The target was a thioredoxin domain protein from Clostridia.

Target sequence: MVKIIDIENIEQIIKENDIVLLYFSTQDCGICTSLLPKLEEMLANYPKIKSFHIPIDEIPLASGKFSVFTVPTVIVYVDGKEAIREARFISMDTLEEKISKYYSFFFGETA

Starting minibinder sequence: SPVTAFDIERSIGLIDLSADMISRLLAKGKLSRLDTALFKSFAALIEANYKRLVKDTKEYDAQ

The two are predicted to dock like this:
Amino acid sequence: MVKIIDIENIEQIIKENDIVLLYFSTQDCGICTSLLPKLEEMLANYPKIKSFHIPIDEIPLASGKFSVFTVPTVIVYVDGKEAIREARFISMDTLEEKISKYYSFFFGETA
Amino acid sequence: SPVTAFDIERSIGLIDLSADMISRLLAKGKLSRLDTALFKSFAALIEANYKRLVKDTKEYDAQ
């Protein structure tokens, strides 16, 4: 997962890729720390997803730009459109179930 | 908890995305077993988000 330093390119990345996952966190978020390794483990089964880590305490403008007002938040864009938004108490099973449908659409059967 | 304009816009966006996915599946001509399962999934998303949109629109207008 790529840590974002500059959000100006993120909208172009979302438009240019079939599936993009954004992970929003802060440094002081204990739930974020425990979720990150689970999210990375899931993404290993979906190698064609472009994924990015957005530390909103380091990039405050990202909060308003993506309407993210709590952490952790995961947003998945499909064909440039928001398809999934999970926040706070994120079920990895539910998230993966939703992701797998879109992944299968673009890339065929997956994990 | 109050319904926001964001909630309504999100439901509309999901309907739009799901409809686009269905249109692209049908454009393939012949549907595989996987394509048929995806069709059903996207159709279910349209139905669920339409029901949510109707409910949320009524609550939004009443606030």
């Amino acid at each position: 997962m790529v840590k974002i330093i500059d959000i100006e390119n993120i909208e172009q990345i979302i438009k240019e890729n079939d599936i993009v996952l954004l992970y929003f966190s802060t440094q002081d978020c204990g739930i974020c720390t425990s979720l990150l390794p689970k999210l990375e483990e899931m993404l290993a089964n979906y190698p064609k997803i472009k994924s990015f880590h957005i530390p909103i305490d380091e990039i405050p403008l990202a909060s308003g730009k993506f309407s993210v007002f709590t952490v952790p938040t995961v947003i998945v864009y499909v064909d440039g459109k928001e398809a999934i938004r999970e926040a706070r108490f994120i079920s990895m099973d539910t998230l993966e179930e939703k992701i797998s449908k879109y992944y299968s659409f673009f890339f065929g059967e997956t994990a | 908890s109050p319904v926001t304009a964001f909630d309504i816009e999100r439901s509309i966006g999901l309907i739009d995305l799901s409809a686009d996915m269905i249109s692209r599946l049908l454009a393939k001509g012949k549907l595989s077993r996987l394509d048929t399962a995806l069709f059903k999934s996207f159709a279910a998303l349209i139905e669920a988000n339409y029901k949510r949109l109707v409910k949320d629109t009524k609550e939004y207008d009443a606030q």

All structures and binding outcomes here were predicted by computer, and none was measured in the lab.

The first mutant carried L34D, in helix 2 of the binder, where the leucine lay against the target's S104 and G108. Versus its parent, the starting design, it was predicted to be by far the weaker binder. It could not be placed reliably on the target. A charged carboxylate probably made a poor substitute for a nonpolar side chain resting so close to the target's backbone.

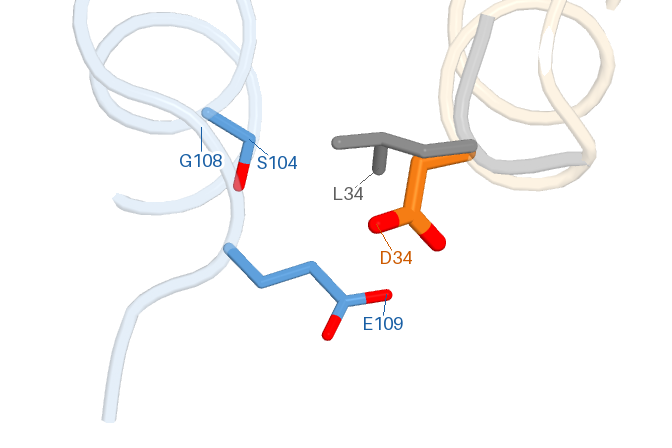
L34D laid onto the parent's pose near target S104, G108 and E109, with the old side chain gray, the new one orange and target residues blue. Only one of the repeated predictions is pictured each time, with dashes for its possible hydrogen bonds; the discussion ignores those that don't recur across predictions.

M21Y changed a helix 1 methionine that touched the target's F105. The mutant was expected to lose affinity for the target. Its binding position was uncertain, but a rigid ring with a polar tip may have fitted less easily beside F105 than a slim, flexible methionine.

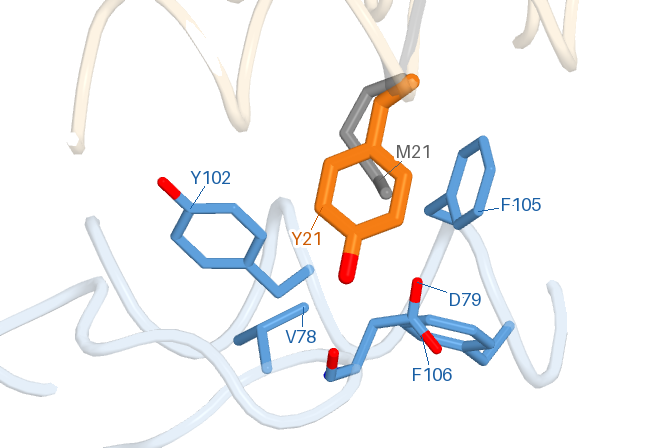
M21Y laid onto the parent's pose, with target V78, D79, Y102, F105 and F106.

The next mutant paired D20K with L38Q. The binder's D20 sat near the like-charged target D79, while its L38 nestled against target K101, S104 and F105. The pair showed greatly reduced binding in the prediction, and no dependable complex emerged. Making position 38 polar may have outweighed any relief of charge repulsion, though the effects of the two changes could not be separated.

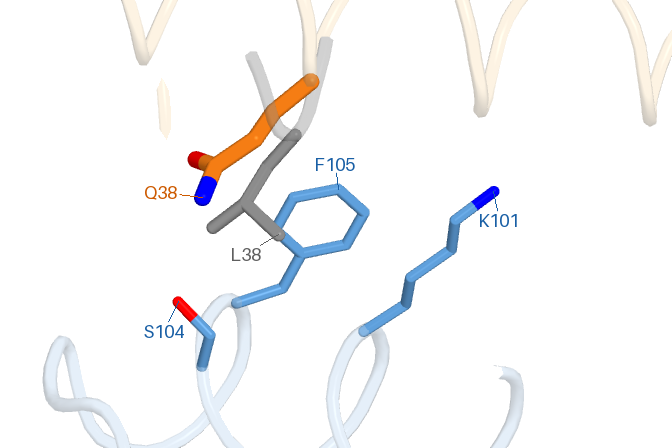
L38Q with target K101, S104 and F105.

L38V altered only that leucine, the neighbor of target K101, S104 and F105. Compared with the parent, this mutant was predicted to bind much more weakly, and it too lacked a trustworthy placement. Valine is nonpolar but shorter and less suited to a helix, which suggested that this position needed leucine's reach and shape as well as its greasiness.

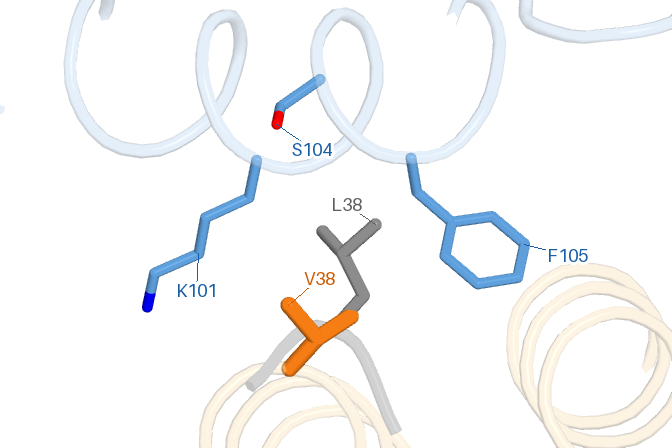
L38V with target K101, S104 and F105.

L45D replaced a helix 2 leucine that only grazed the target's Y102. The mutant was expected to gain affinity and became the parent. D45 formed a salt bridge with target K101, which also picked up a hydrogen bond from the binder's S41 and a contact with its F42. Elsewhere, binder F6 came away from target S67. The likely benefit was the trade of an underused nonpolar side chain for a charge that held the lysine against helix 2.

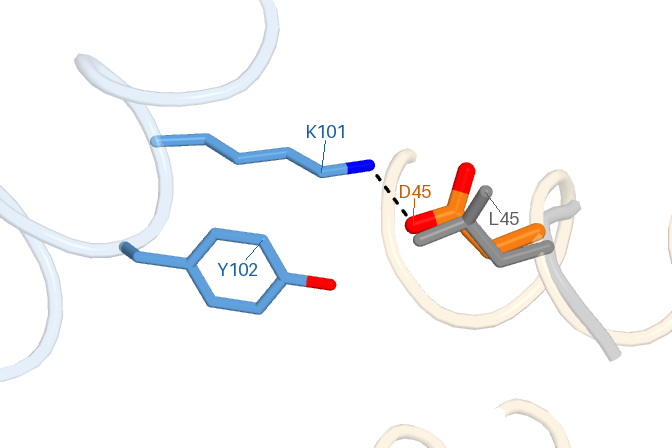
L45D with target K101 and Y102.

In this parent, the binder's F6 only brushed target E82 and R85, and the next change was F6L. The mutant showed improved computed binding, so F6L was carried forward with L45D. L6 made only glancing contact with target S67, but the binder's R10 now lay against target R85. Removing the ring may have let that nearby arginine settle more closely on the target.

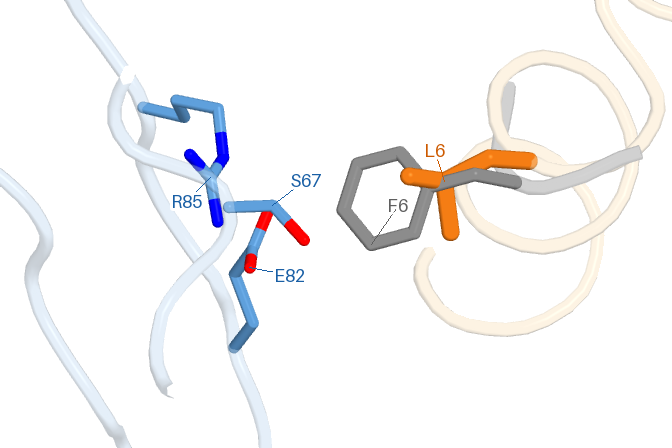
F6L with target S67, E82 and R85.

L6I and R10G came together. The binder's L6 skimmed target S67, and its R10 formed a salt bridge with target E82 while resting against R85 despite their like charges. Versus the parent, the mutant was predicted to be the weaker binder. Neither new residue kept a stable hold on the target. Losing the salt bridge was a plausible cause, as was glycine's tendency to loosen helices, although L6I could have contributed.

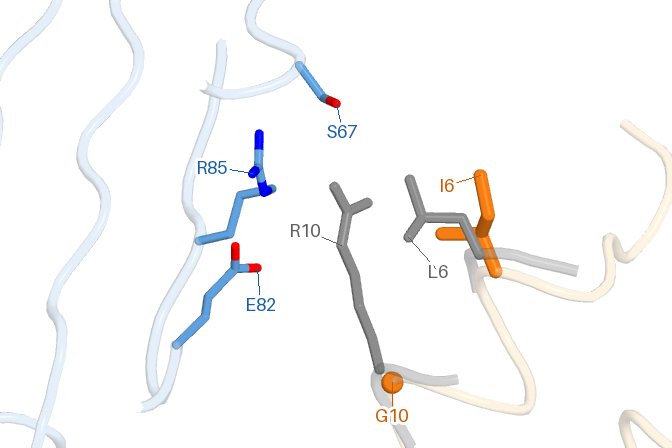
R10G and L6I with target S67, E82 and R85.

Another mutant combined L25V with F42P. Both old residues touched the target's F105, and F42 also met target K101 and Y102. A large loss of affinity was predicted. V25 still reached F105, but P42 made no lasting contact, and the interface shifted, with binder L34 leaving target S104 and binder L38 leaving K101. Proline probably did harm by removing the ring and distorting helix 2, though it was not tested alone.

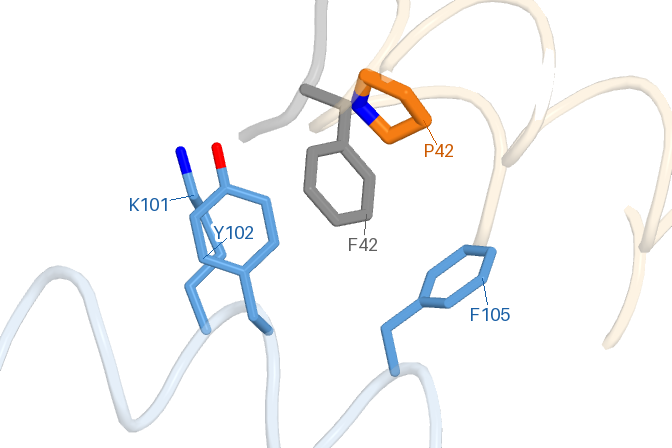
F42P with target K101, Y102 and F105.

R10H exchanged just the arginine that paired with target E82 and leaned on target R85. The mutant showed sharply reduced binding in the prediction. H10 touched E82 but made no salt bridge and no longer met R85. Histidine is shorter and mostly uncharged, so this result, like that of the glycine mutant, pointed to a need for a long, positive side chain here.

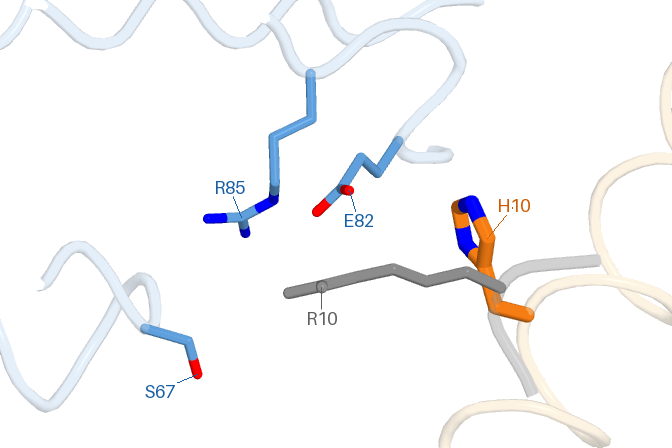
R10H with target S67, E82 and R85.

A5I enlarged a helix 1 alanine that had no consistent contact with the target. The mutant was predicted to bind about as well as the parent, and the change was not kept. I5 did not engage the target either, so the added bulk presumably had nothing to act on.

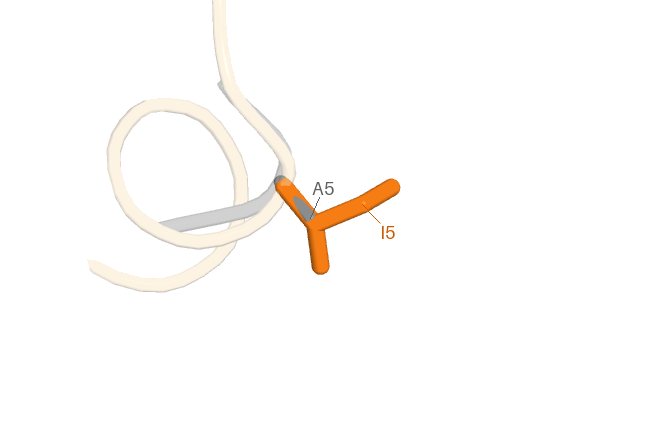
A5I, with no target residue close enough to be drawn.

L17W and S41V were tried as a pair. The binder's L17 sat among target V78, A83 and Y102, and its S41 hydrogen-bonded to target K101. The mutant was expected to lose a great deal of affinity, and its place on the target could not be established. Tryptophan may have been too large for the leucine's niche, and valine has no hydroxyl to offer the lysine. Either change, or both, could have been responsible.

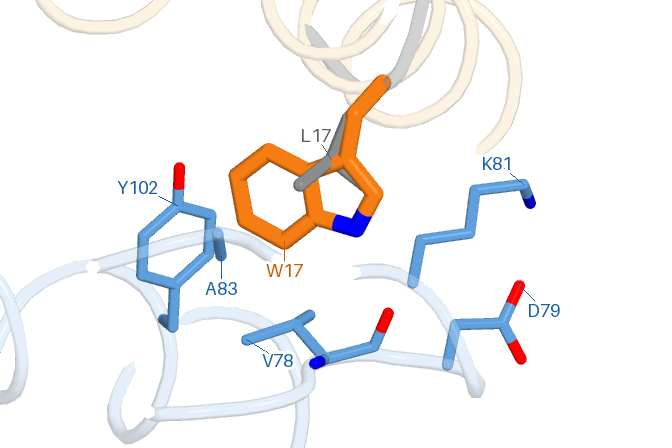
L17W laid onto the parent's pose, with target V78, D79, K81, A83 and Y102.

R24G removed a helix 1 side chain that formed a salt bridge with target D79 and touched target F105. The mutant showed essentially unchanged computed binding, and the parent was retained. G24 had no steady partner, but the binder's D20 traded its unfavorable closeness to D79 for a salt bridge with target K81. That new pairing may have offset the one lost.

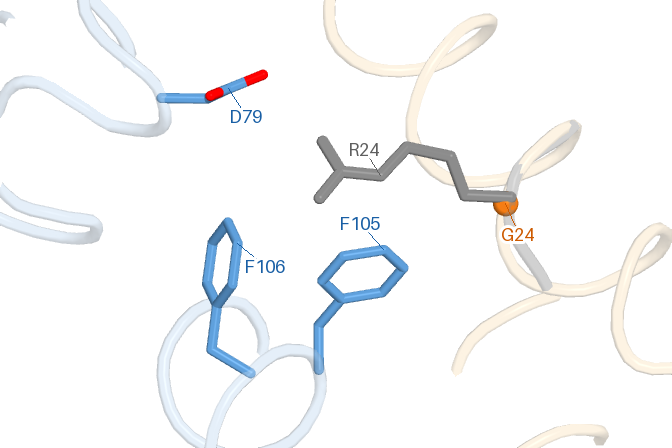
R24G with target D79, F105 and F106.

S41D and F42L changed adjacent helix 2 residues: the serine that hydrogen-bonded to target K101, and the phenylalanine set against target K101, Y102 and F105. Versus the parent, this was predicted to be a far weaker binder. D41 touched K101 without forming a salt bridge, L42 made no stable contact, and binder L38 lost target S104. As with proline at 42, the missing ring was a likely cause, but the accompanying change again prevented a firm assignment.

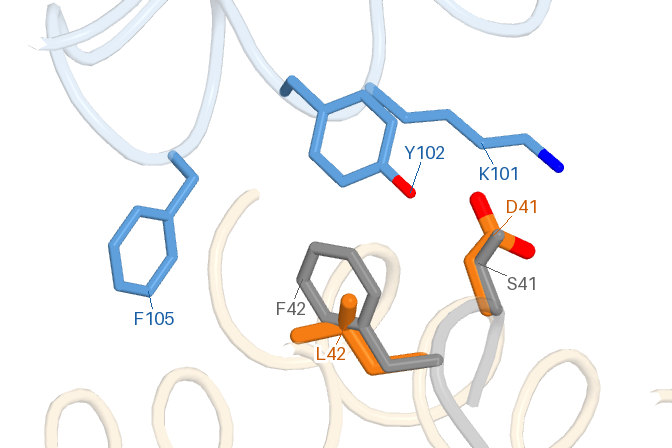
F42L and S41D with target K101, Y102 and F105.

F39I and L53A altered two helix 2 residues, neither in regular contact with the target. The mutant was expected to gain affinity and became the parent, with L45D and F6L still in place. The new residues also stayed off the target, while the binder's M21 gained a contact with target F106. A subtle repacking of the helices was possible, but the contacts did not reveal how the gain arose or which change produced it.

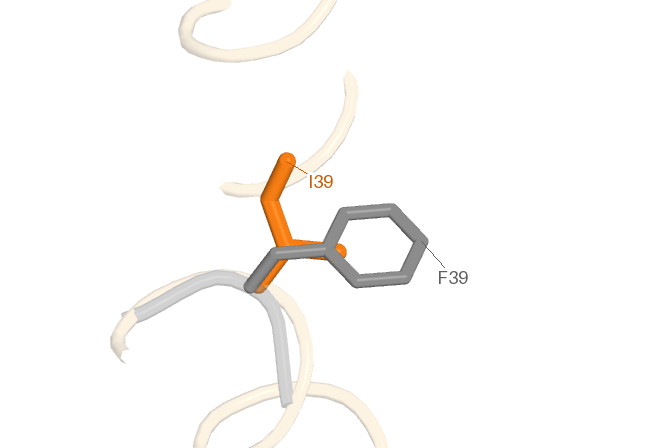
F39I, with no target residue close enough to be drawn.

L25Y replaced a helix 1 leucine that rested against the target's F105. The mutant showed much poorer predicted binding. Y25 still touched F105, but binder M21 lost target F106, and binder L34 lost target S104 and G108. The larger ring seemed to keep its own contact at the price of pushing its neighbors off the target.

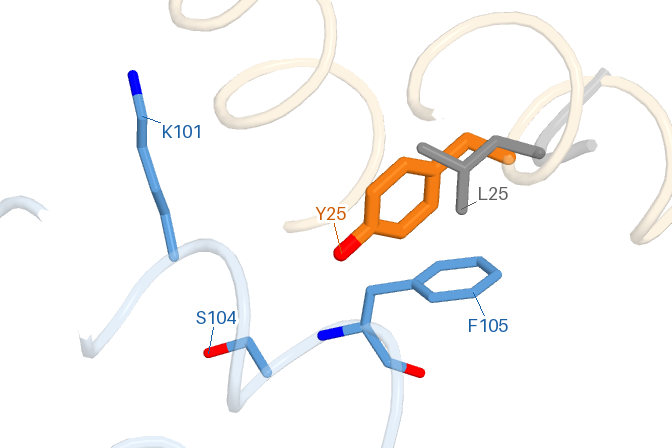
L25Y with target K101, S104 and F105.

R24P returned to the arginine that paired with target D79 and lay against target F105. The mutant was expected to lose affinity. P24 touched F105, and binder D20 again bridged to target K81, but binder M21 lost F106 and binder F42 lost F105. Because glycine had been tolerated here in an earlier parent, proline's strain on helix 1 was a likelier cause than the missing arginine.

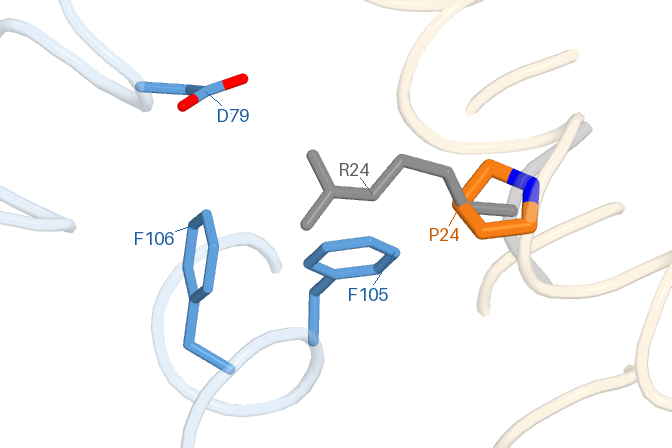
R24P with target D79, F105 and F106.

The best design overall carried F6L, F39I, L45D and L53A. It had a confidently modelled interface and was predicted to bind far better than the starting design.

Final sequence: SPVTALDIERSIGLIDLSADMISRLLAKGKLSRLDTALIKSFAADIEANYKRAVKDTKEYDAQ

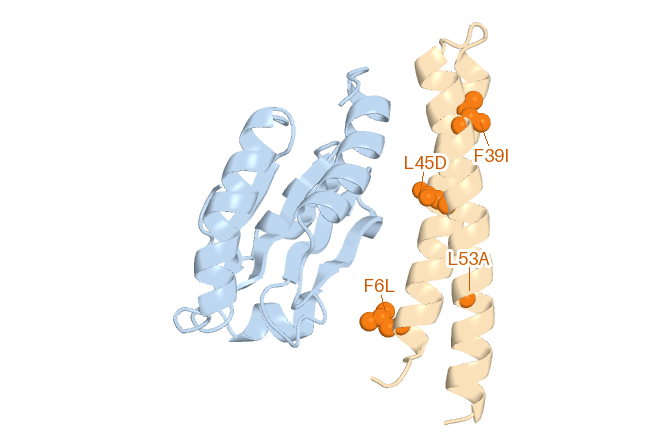
The whole final complex, with the target pale blue, the binder pale orange and the side chains that differ from the start as orange spheres.

Taken together, the predictions favored a binder that covered the target's helical patch of K101, Y102, S104, F105 and F106 with closely fitted nonpolar side chains. That meant a flexible methionine at binder position 21 and leucines at 25, 34 and 38. Paired changes also pointed to an aromatic ring at 42 and to leucine at 17, which extended the cover to target V78 and A83. Around this core, the predictions favored complementary polar groups: aspartate at 45 and probably serine at 41 for target K101, and arginine at 10 for target E82. Leucine was preferred to phenylalanine at 6, and I39 with A53 helped from outside the interface, while position 5 tolerated isoleucine and position 24 tolerated glycine.

The changes to avoid were bulkier rings at 21, 25 and probably 17, shorter or polar replacements for the leucines at 34 and 38, loss of the long positive side chain at 10, and proline within either helix.